A tryptophan is the first thing to find on this target. It is a broad, flat, greasy side chain on a helix, and small polar residues, serines and a threonine, sit close by. The target is the YCII-related domain-containing protein from Fomitopsidaceae, and the binder is a 93-residue helical miniprotein laid against that helix and the loops and strands beside it. Everything said here about structure and binding comes from computed predictions, not from laboratory measurement.

Target sequence: MSDGRHLFVFAAPYKVNDPEAMKRRDAHRPAHVQRLTSMWSDGTVQLGGPMLTADSNPAGPPAEQKPHGSFIIFRAESAAKVREIIEADLFYTQDIWVKDEIRINPILAAGPALKP
Starting binder sequence: SKLFEGLDDEEAKLRLLIIGYIFVRSLKEKGMEEKAKELHKFVKEHEDDELEELIESLKKFLKKKGLEDEFEEFMNHLEENPEELERFVYYMN

Backbone model:
């Protein structure tokens, strides 16, 4: 009954030690979010959000939730398709993610699918 | 509306596009698959509109597809449940 797509994890840190990259992240984040929300609406993105620094307070106000990188669960035909999606993303083309630390792997989910 | 408070036109446009995509998912969950597909296509085709053009085109689309009441109920729902929109604004990377 599958539609030929499988689950993949994507994770990549931002260039957090490069202030200019983080300025580009802030500037491009609204368009980046809009694009990911489109893909969430059609099922391509199953879950996504910023990974926070270890000293962040996830229950706290936004100022205590310090972004460190992206984590996204894709439903896609292949890892190559996920890489194509990622390489077209503003966080890739505007040099916001640490490209040599991008991780894309298929996953086997042991629990119910996450819901928004 | 409070959903757009403090935003300039470009920010408000992007916010409205995000709302549009969440509305697509809402229509799917109500079993309105064909209208959801049409709305998704509409939002995608209008991603480059300026805010005023997007608002005008959206009003015409909603009227043409008989979705005006549905969209009003959806917007009221987001006003009453702001965390649903904030999830995308703050948490979608």
């Amino acid at each position: 009954m599958s539609d030929g797509r499988h689950l993949f994890v994507f994770a990549a840190p931002y260039k957090v030690n490069d202030p200019e990259a983080m300025k580009r992240r802030d500037a491009h984040r609204p368009a980046h979010v809009q694009r990911l929300t489109s893909m969430w609406s059609d099922g391509t993105v199953q879950l996504g959000g910023p990974m926070l620094t270890a000293d962040s307070n996830p229950a706290g106000p936004p100022a205590e939730q310090k972004p460190h990188g992206s984590f996204i669960i894709f439903r896609a035909e292949s890892a190559a398709k996920v890489r194509e999606i990622i390489e077209a993303d503003l966080f890739y083309t505007q040099d916001i993610w640490v490209k040599d630390e991008i991780r894309i792997n298929p996953i086997l989910a042991a629990g119910p699918a996450l819901k928004p | 509306s409070k959903l757009f408070e403090g935003l300039d036109d470009e920010e408000a446009k992007l916010r409205l596009l995000i709302i549009g995509y969440i509305f697509v998912r809402s229509l799917k969950e109500k079993g309105m698959e064909e209208k959801a597909k049409e709305l998704h296509k509409f939002v995608k085709e209008h991603e480059d509109d300026e805010l005023e053009e997007l608002i005008e085109s959206l009003k015409k689309f909603l009227k043409k597809k008989g979705l005006e009441d549905e969209f009003e109920e959806f917007m009221n729902h987001l006003e009453e449940n702001p965390e649903e929109l904030e999830r995308f604004v703050y948490y979608m990377n």

The tryptophan is the target's W40. In the starting design, three parts of the binder approach it and its neighbors. Helix 1 lies along the target helix: the binder's L14 rests on P30 and A31, L17 and I18 on Q34, and Y21 on Q34, T37, S38 and S41. Farther along, R25 packs on W40 and its side chain hydrogen-bonds to W40's backbone, while K28 does the same to the backbone of S41. From helix 2 and the loop after it, H40 and E47 reach S41 and Q34. Helix 5 and the chain's end close the other side: F88 covers T37 and W40, the backbones of V89 and Y90 hydrogen-bond to the target's R29, and M92 sits among V33, L36, W40 and G48. In each round, ask what a new side chain keeps of these contacts and what it gives up.

The first round makes three edits together: E47K, F88I and V89N. For binding to the target, the set is predicted to be detrimental, so the parent sequence stays. E47's hydrogen bond to Q34 disappears, and K47 only grazes that residue. I88 still covers T37 and W40, and N89 keeps its backbone bond to R29. The lost bond may contribute, but three edits arrive at once and none can be blamed alone.

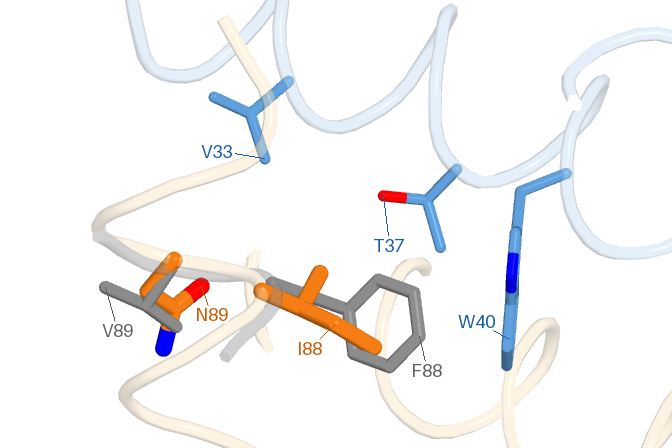
F88I and V89N on the binder, old side chains gray and new ones orange, with the target's V33, T37 and W40 in blue. Dashes in these pictures mark polar contacts in a single prediction; a bond that most other predictions lack is treated as absent in the text.

The next round tests V89E, on helix 5. In silico, this edit should not alter affinity for the target, and the parent sequence is kept. The interface listed for position 89 is a hydrogen bond from the binder's backbone to the target's R29, and it survives. Because the backbone makes that bond, the side chain can probably change without breaking it, even from greasy to charged.

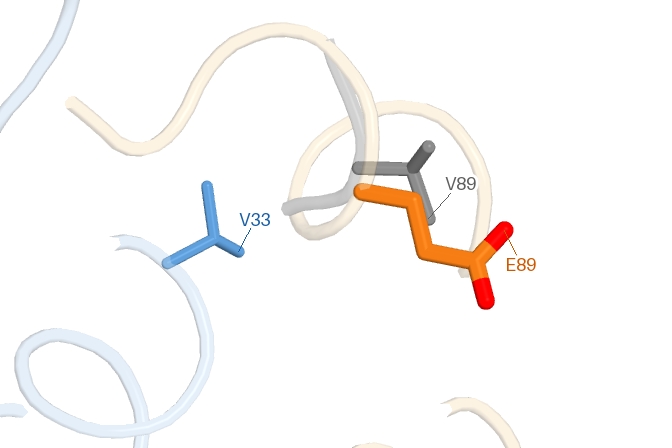
V89E on the binder, with the target's V33.

F88W swaps one aromatic for a larger one, directly over W40. The edit is predicted to render the binder neither more nor less potent at binding the target, so F88 remains. W88 still packs on T37 and W40 and adds a hydrogen bond to T37, while M92 elsewhere loses its contact with G48. A plausible reading is that another large aromatic suits this greasy surface, with the extra bond bringing no visible net gain.

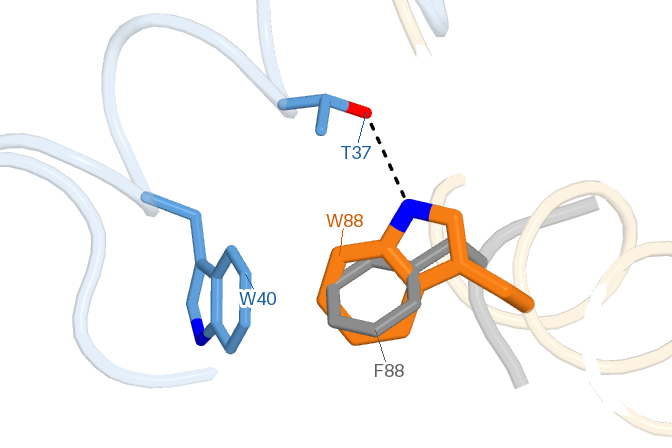
F88W on the binder, with the target's T37 and W40.

F88Y, at the same position, adds just one hydroxyl to the ring. It is expected to weaken binding, and the parent sequence carries on unchanged. Y88 still packs on W40 but no longer on T37, and M92 again loses G48. The likely cost is a polar group brought to a mostly greasy contact with no new hydrogen bond in return; W88, by contrast, keeps T37 and bonds to it.

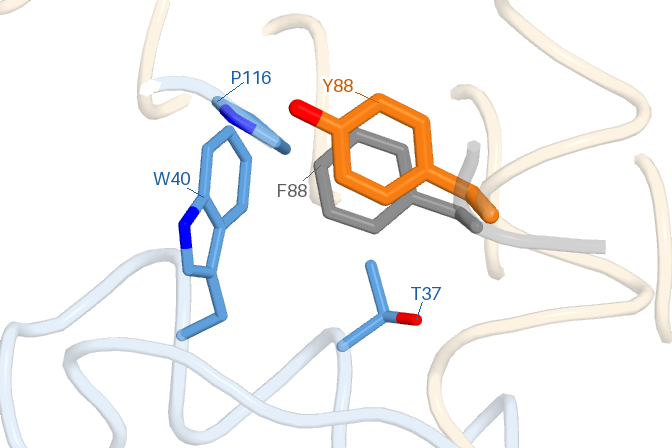
F88Y on the binder, with the target's T37, W40 and P116.

Now two edits on helix 1 come together, L14A and Y21R. Predicted binding after the pair is worse than that of the parent sequence, which is retained. L14 had rested on P30 and A31, and Y21 on Q34, T37, S38 and S41; neither replacement settles into a clear position in the model. Alanine is much smaller than leucine, and arginine trades an aromatic ring for a flexible charge, so either could cost contact. The pair alone cannot say which matters.

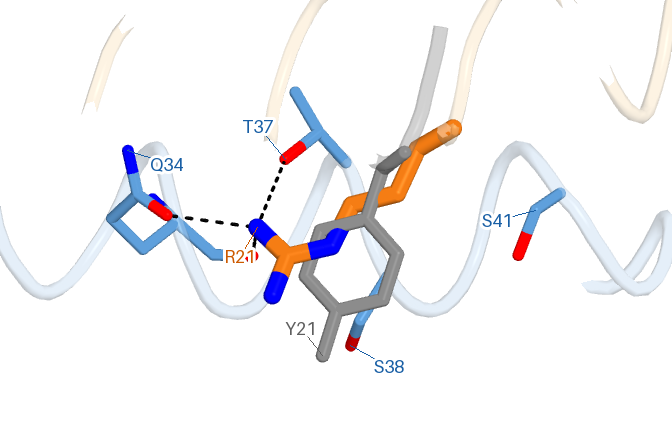
Y21R on the binder, with the target's Q34, T37, S38 and S41.

Y91F, near the end of helix 5, removes a hydroxyl. Of the two, the parent sequence and the Y91F variant, neither is predicted to be the better binder, and Y91 stays. The tyrosine only brushes R29, G48, G49, P50 and Q65 of the target; the phenylalanine brushes G48, G49 and P50. With so little contact to begin with, a small loss of polarity probably has little to act on.

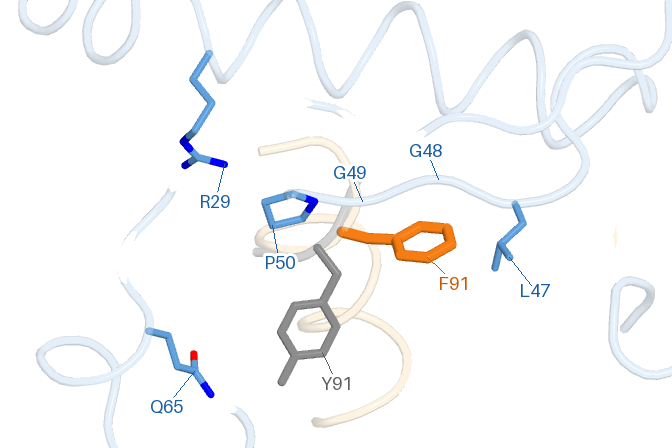
Y91F on the binder, with the target's R29, L47, G48, G49, P50 and Q65.

K28E and Y90F are tried as a pair. For binding to the target, they are predicted to be neutral, and neither is carried forward. K28 gives up its side-chain hydrogen bond to the backbone of S41, and E28 merely skims that residue. F90 keeps the backbone bond to R29, as expected for a bond that does not use the side chain. Small packing gains by L14, I18 and R25 may offset the loss at 28, though the contacts cannot prove it.

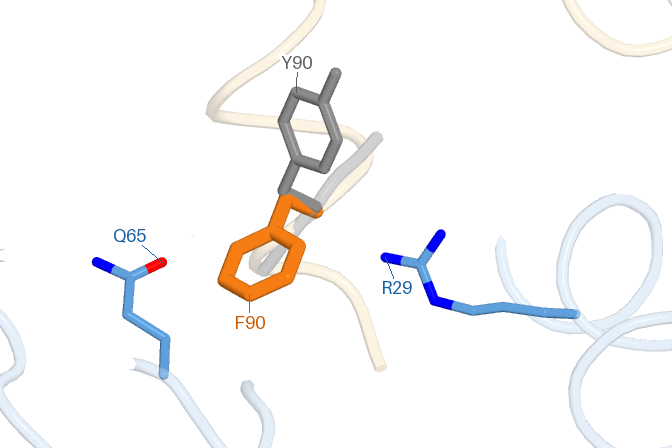
Y90F on the binder, with the target's R29 and Q65.

Y21R returns, this time by itself. In silico, the edit should lower affinity for the target, so Y21 is kept. The tyrosine's packing on Q34, T37, S38 and S41 is gone, and the arginine has no well-defined place in the model. This shows that Y21R is harmful in the prediction without any help from L14A, whose own effect remains unknown. A flexible charged chain seems a poor substitute for the ring here.

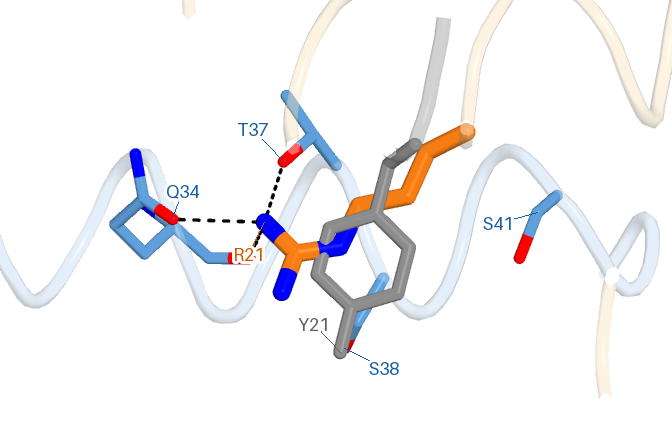
Y21R as a single edit on the binder, with the target's Q34, T37, S38 and S41.

L17K, in the middle of helix 1, is paired with Y91P near the chain's end. The pair is predicted to render the binder neither more nor less potent at binding the target, and the parent sequence continues. K17 still packs on Q34 and adds a hydrogen bond to it, which makes sense for a polar partner. Against that, I18 and Y21 lose their contacts with Q34, and K28 loses its bond to S41. P91 only brushes R29 and P50.

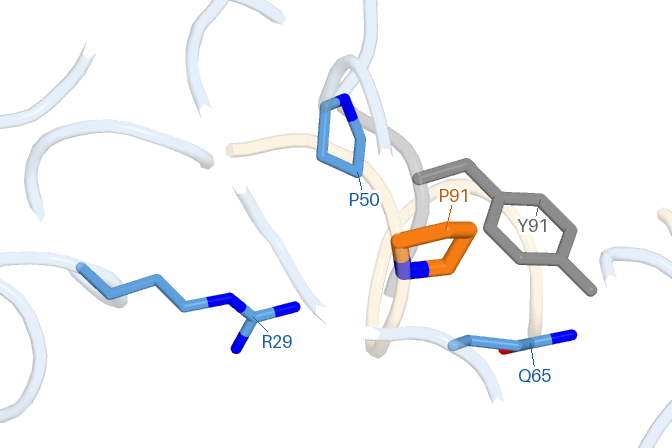
Y91P on the binder, with the target's R29, P50 and Q65.

R25K, H40Y and M92F are made together, on helix 1, helix 2 and the final loop. The trio is expected to improve binding, and all three edits pass into the new parent sequence. K25 still packs on W40 but loses the hydrogen bond to its backbone. Y40 swaps a bond with S41 for one with D42, and packs on S38 and D42. F92 keeps M92's neighbors V33, L36, W40 and G48 and adds T37 and V45. The wider greasy contact of F92 is a plausible source of the gain, but no single edit is isolated.

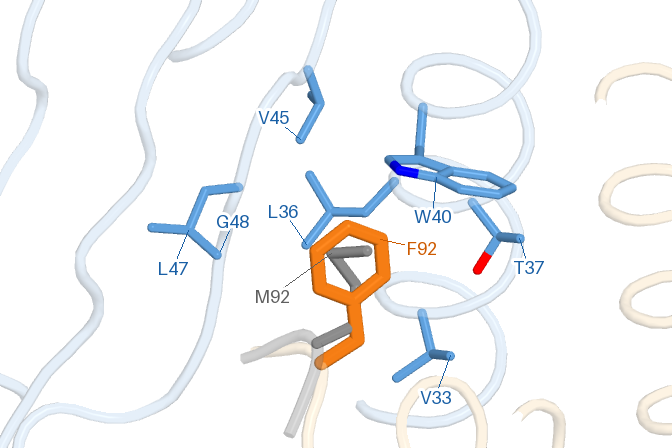
M92F on the binder, with the target's V33, L36, T37, W40, V45, L47 and G48.

From this new parent, Y91G and F92Y are tried together. Predicted binding after the pair is on par with that of the parent sequence, so F92 and Y91 stay. The contacts would suggest a loss: F92's packing on V33, L36, T37, W40, V45 and G48 shrinks to light touches on R29, V33, L36, G48, G49 and P50. G91 touches about as little as Y91 did. Nothing in the contacts explains why the prediction holds steady.

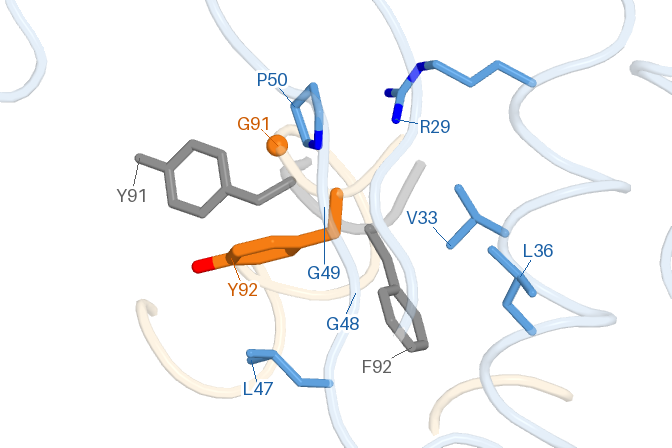
F92Y and Y91G on the binder, with the target's R29, V33, L36, L47, G48, G49 and P50.

V89I, on helix 5, adds one carbon to a greasy side chain. Of the two, the parent sequence and the V89I variant, the better predicted binder is the variant, and I89 is carried forward. The backbone bond to R29 is unchanged. At the chain's end, N93 trades side-chain bonds to R25 and R29 for backbone bonds to the same residues, and moves from P50 to L36. No new contact by I89 itself is seen, so the contacts leave the gain largely unexplained.

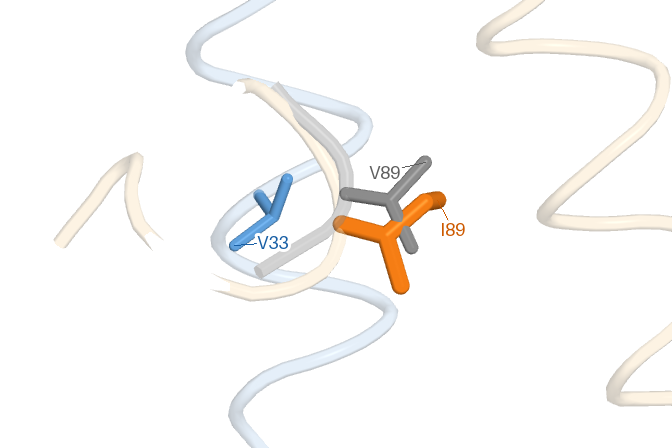
V89I on the binder, with the target's V33.

L14F and G20L both alter helix 1. For binding to the target, the pair is predicted to be beneficial, and both edits join the parent sequence. L14 had packed on P30, A31 and Q34; F14 packs on P30 and V33, exchanging a polar neighbor for a greasy one. Position 20 has no steady target contact before or after. The larger greasy ring at 14 may help, but the share due to G20L cannot be separated.

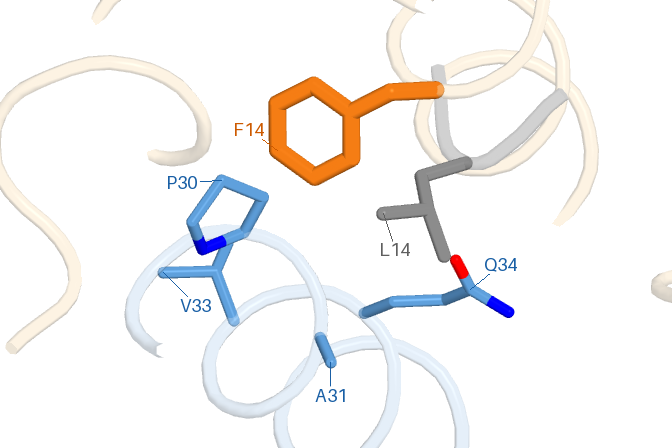
L14F on the binder, with the target's P30, A31, V33 and Q34.

E47Y and Y91I come as a pair, in the loop after helix 2 and at the end of helix 5. In silico, they should lower affinity for the target by a large margin, and both are dropped. E47's hydrogen bond to Q34 is lost, and neither new side chain finds a reliable position. Y91 had made only light contacts, so losing the bond at 47 is the more suggestive change, yet the pair does not settle the matter.

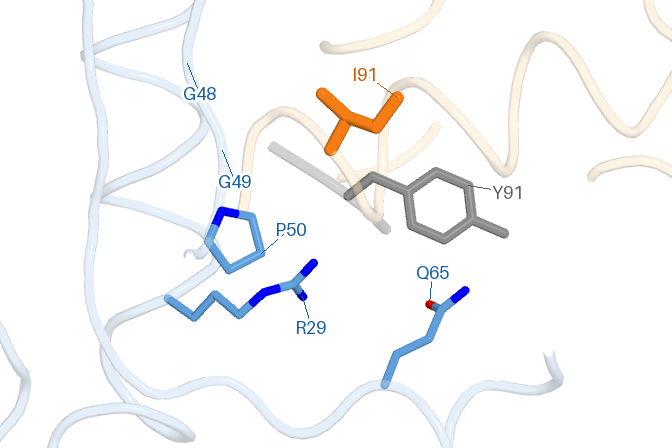
Y91I on the binder, with the target's R29, G48, G49, P50 and Q65.

K41E, on helix 2, is combined with Y91R. The pair is predicted to render the binder neither more nor less potent at binding the target, and the parent sequence stands. Position 41 has no steady target contact with either residue, so its change of charge has little nearby to act on. R91, like Y91, only skims the surface, at R29, G48, G49 and P50.

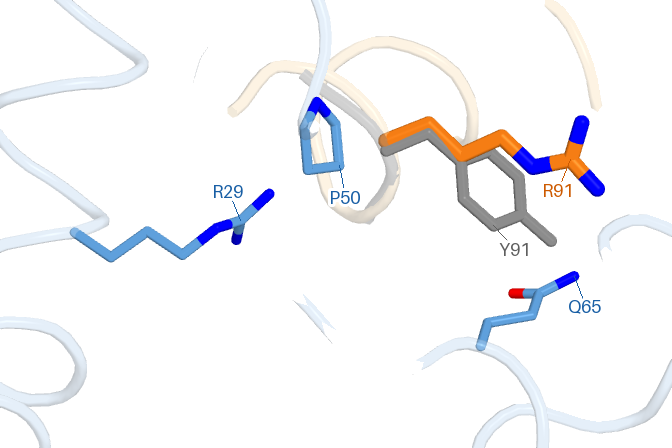
Y91R on the binder, with the target's R29, P50 and Q65.

Y21L asks whether a greasy side chain without a ring will do on helix 1. It is expected to weaken binding, and Y21 is retained. L21 still packs on T37 and S38 but no longer reaches S41. The smaller side chain probably covers too little of this stretch.

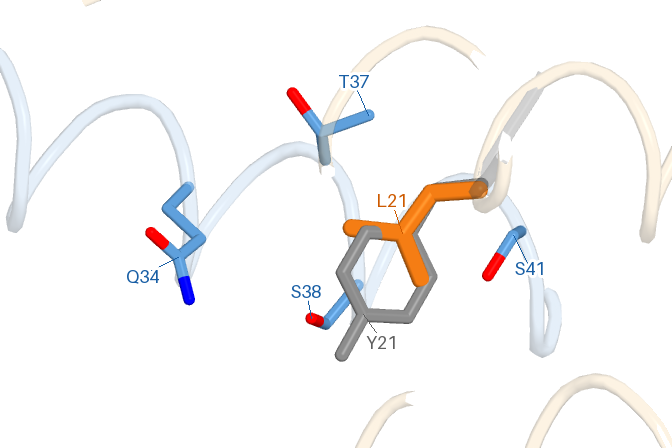
Y21L on the binder, with the target's Q34, T37, S38 and S41.

The best design is therefore the parent sequence that emerged from L14F and G20L. It carries L14F, G20L, R25K, H40Y, V89I and M92F, and its predicted binding is far better than that of the starting design.

Final binder sequence: SKLFEGLDDEEAKFRLLIILYIFVKSLKEKGMEEKAKELYKFVKEHEDDELEELIESLKKFLKKKGLEDEFEEFMNHLEENPEELERFIYYFN

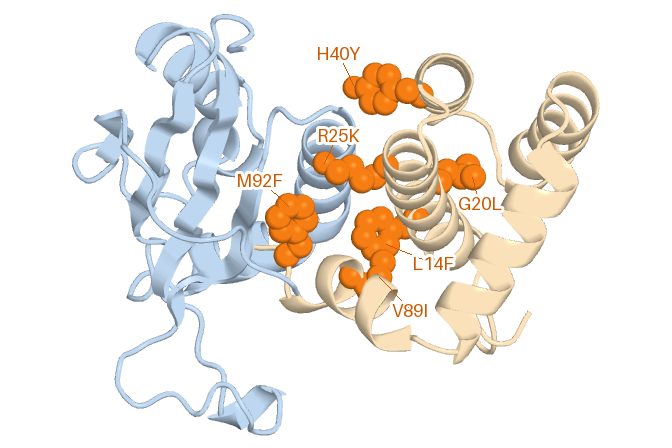
The whole final complex, target pale blue and binder pale orange, with the side chains that differ from the start as orange spheres.

What the predictions favor is a greasy, well-filled cover over the target's W40 and its neighbors, framed by a few polar contacts. At binder position 88, a large aromatic without an exposed cost is preferred: phenylalanine and tryptophan serve equally, tyrosine does worse, and isoleucine was seen only in a losing trio. Position 21 wants its tyrosine; both arginine and leucine weaken predicted binding. Phenylalanine at 92 and at 14 belongs to improved combinations, though its own share is unproven, and tyrosine at 92 held level in a pair.

At 89, isoleucine is favored and glutamate tolerated, while the backbone there and at 90 bonds to R29. Keeping glutamate at 47, where it bonds to Q34, looks prudent, since both sets that replaced it lost. Lysine at 25 and tyrosine at 40 came in with a winning trio and are reasonable to keep, without individual credit. Position 91 is forgiving: phenylalanine alone, and proline, glycine or arginine in pairs, left the prediction level. The main things to avoid are a charged or smaller side chain at 21 and an unpaired hydroxyl at 88.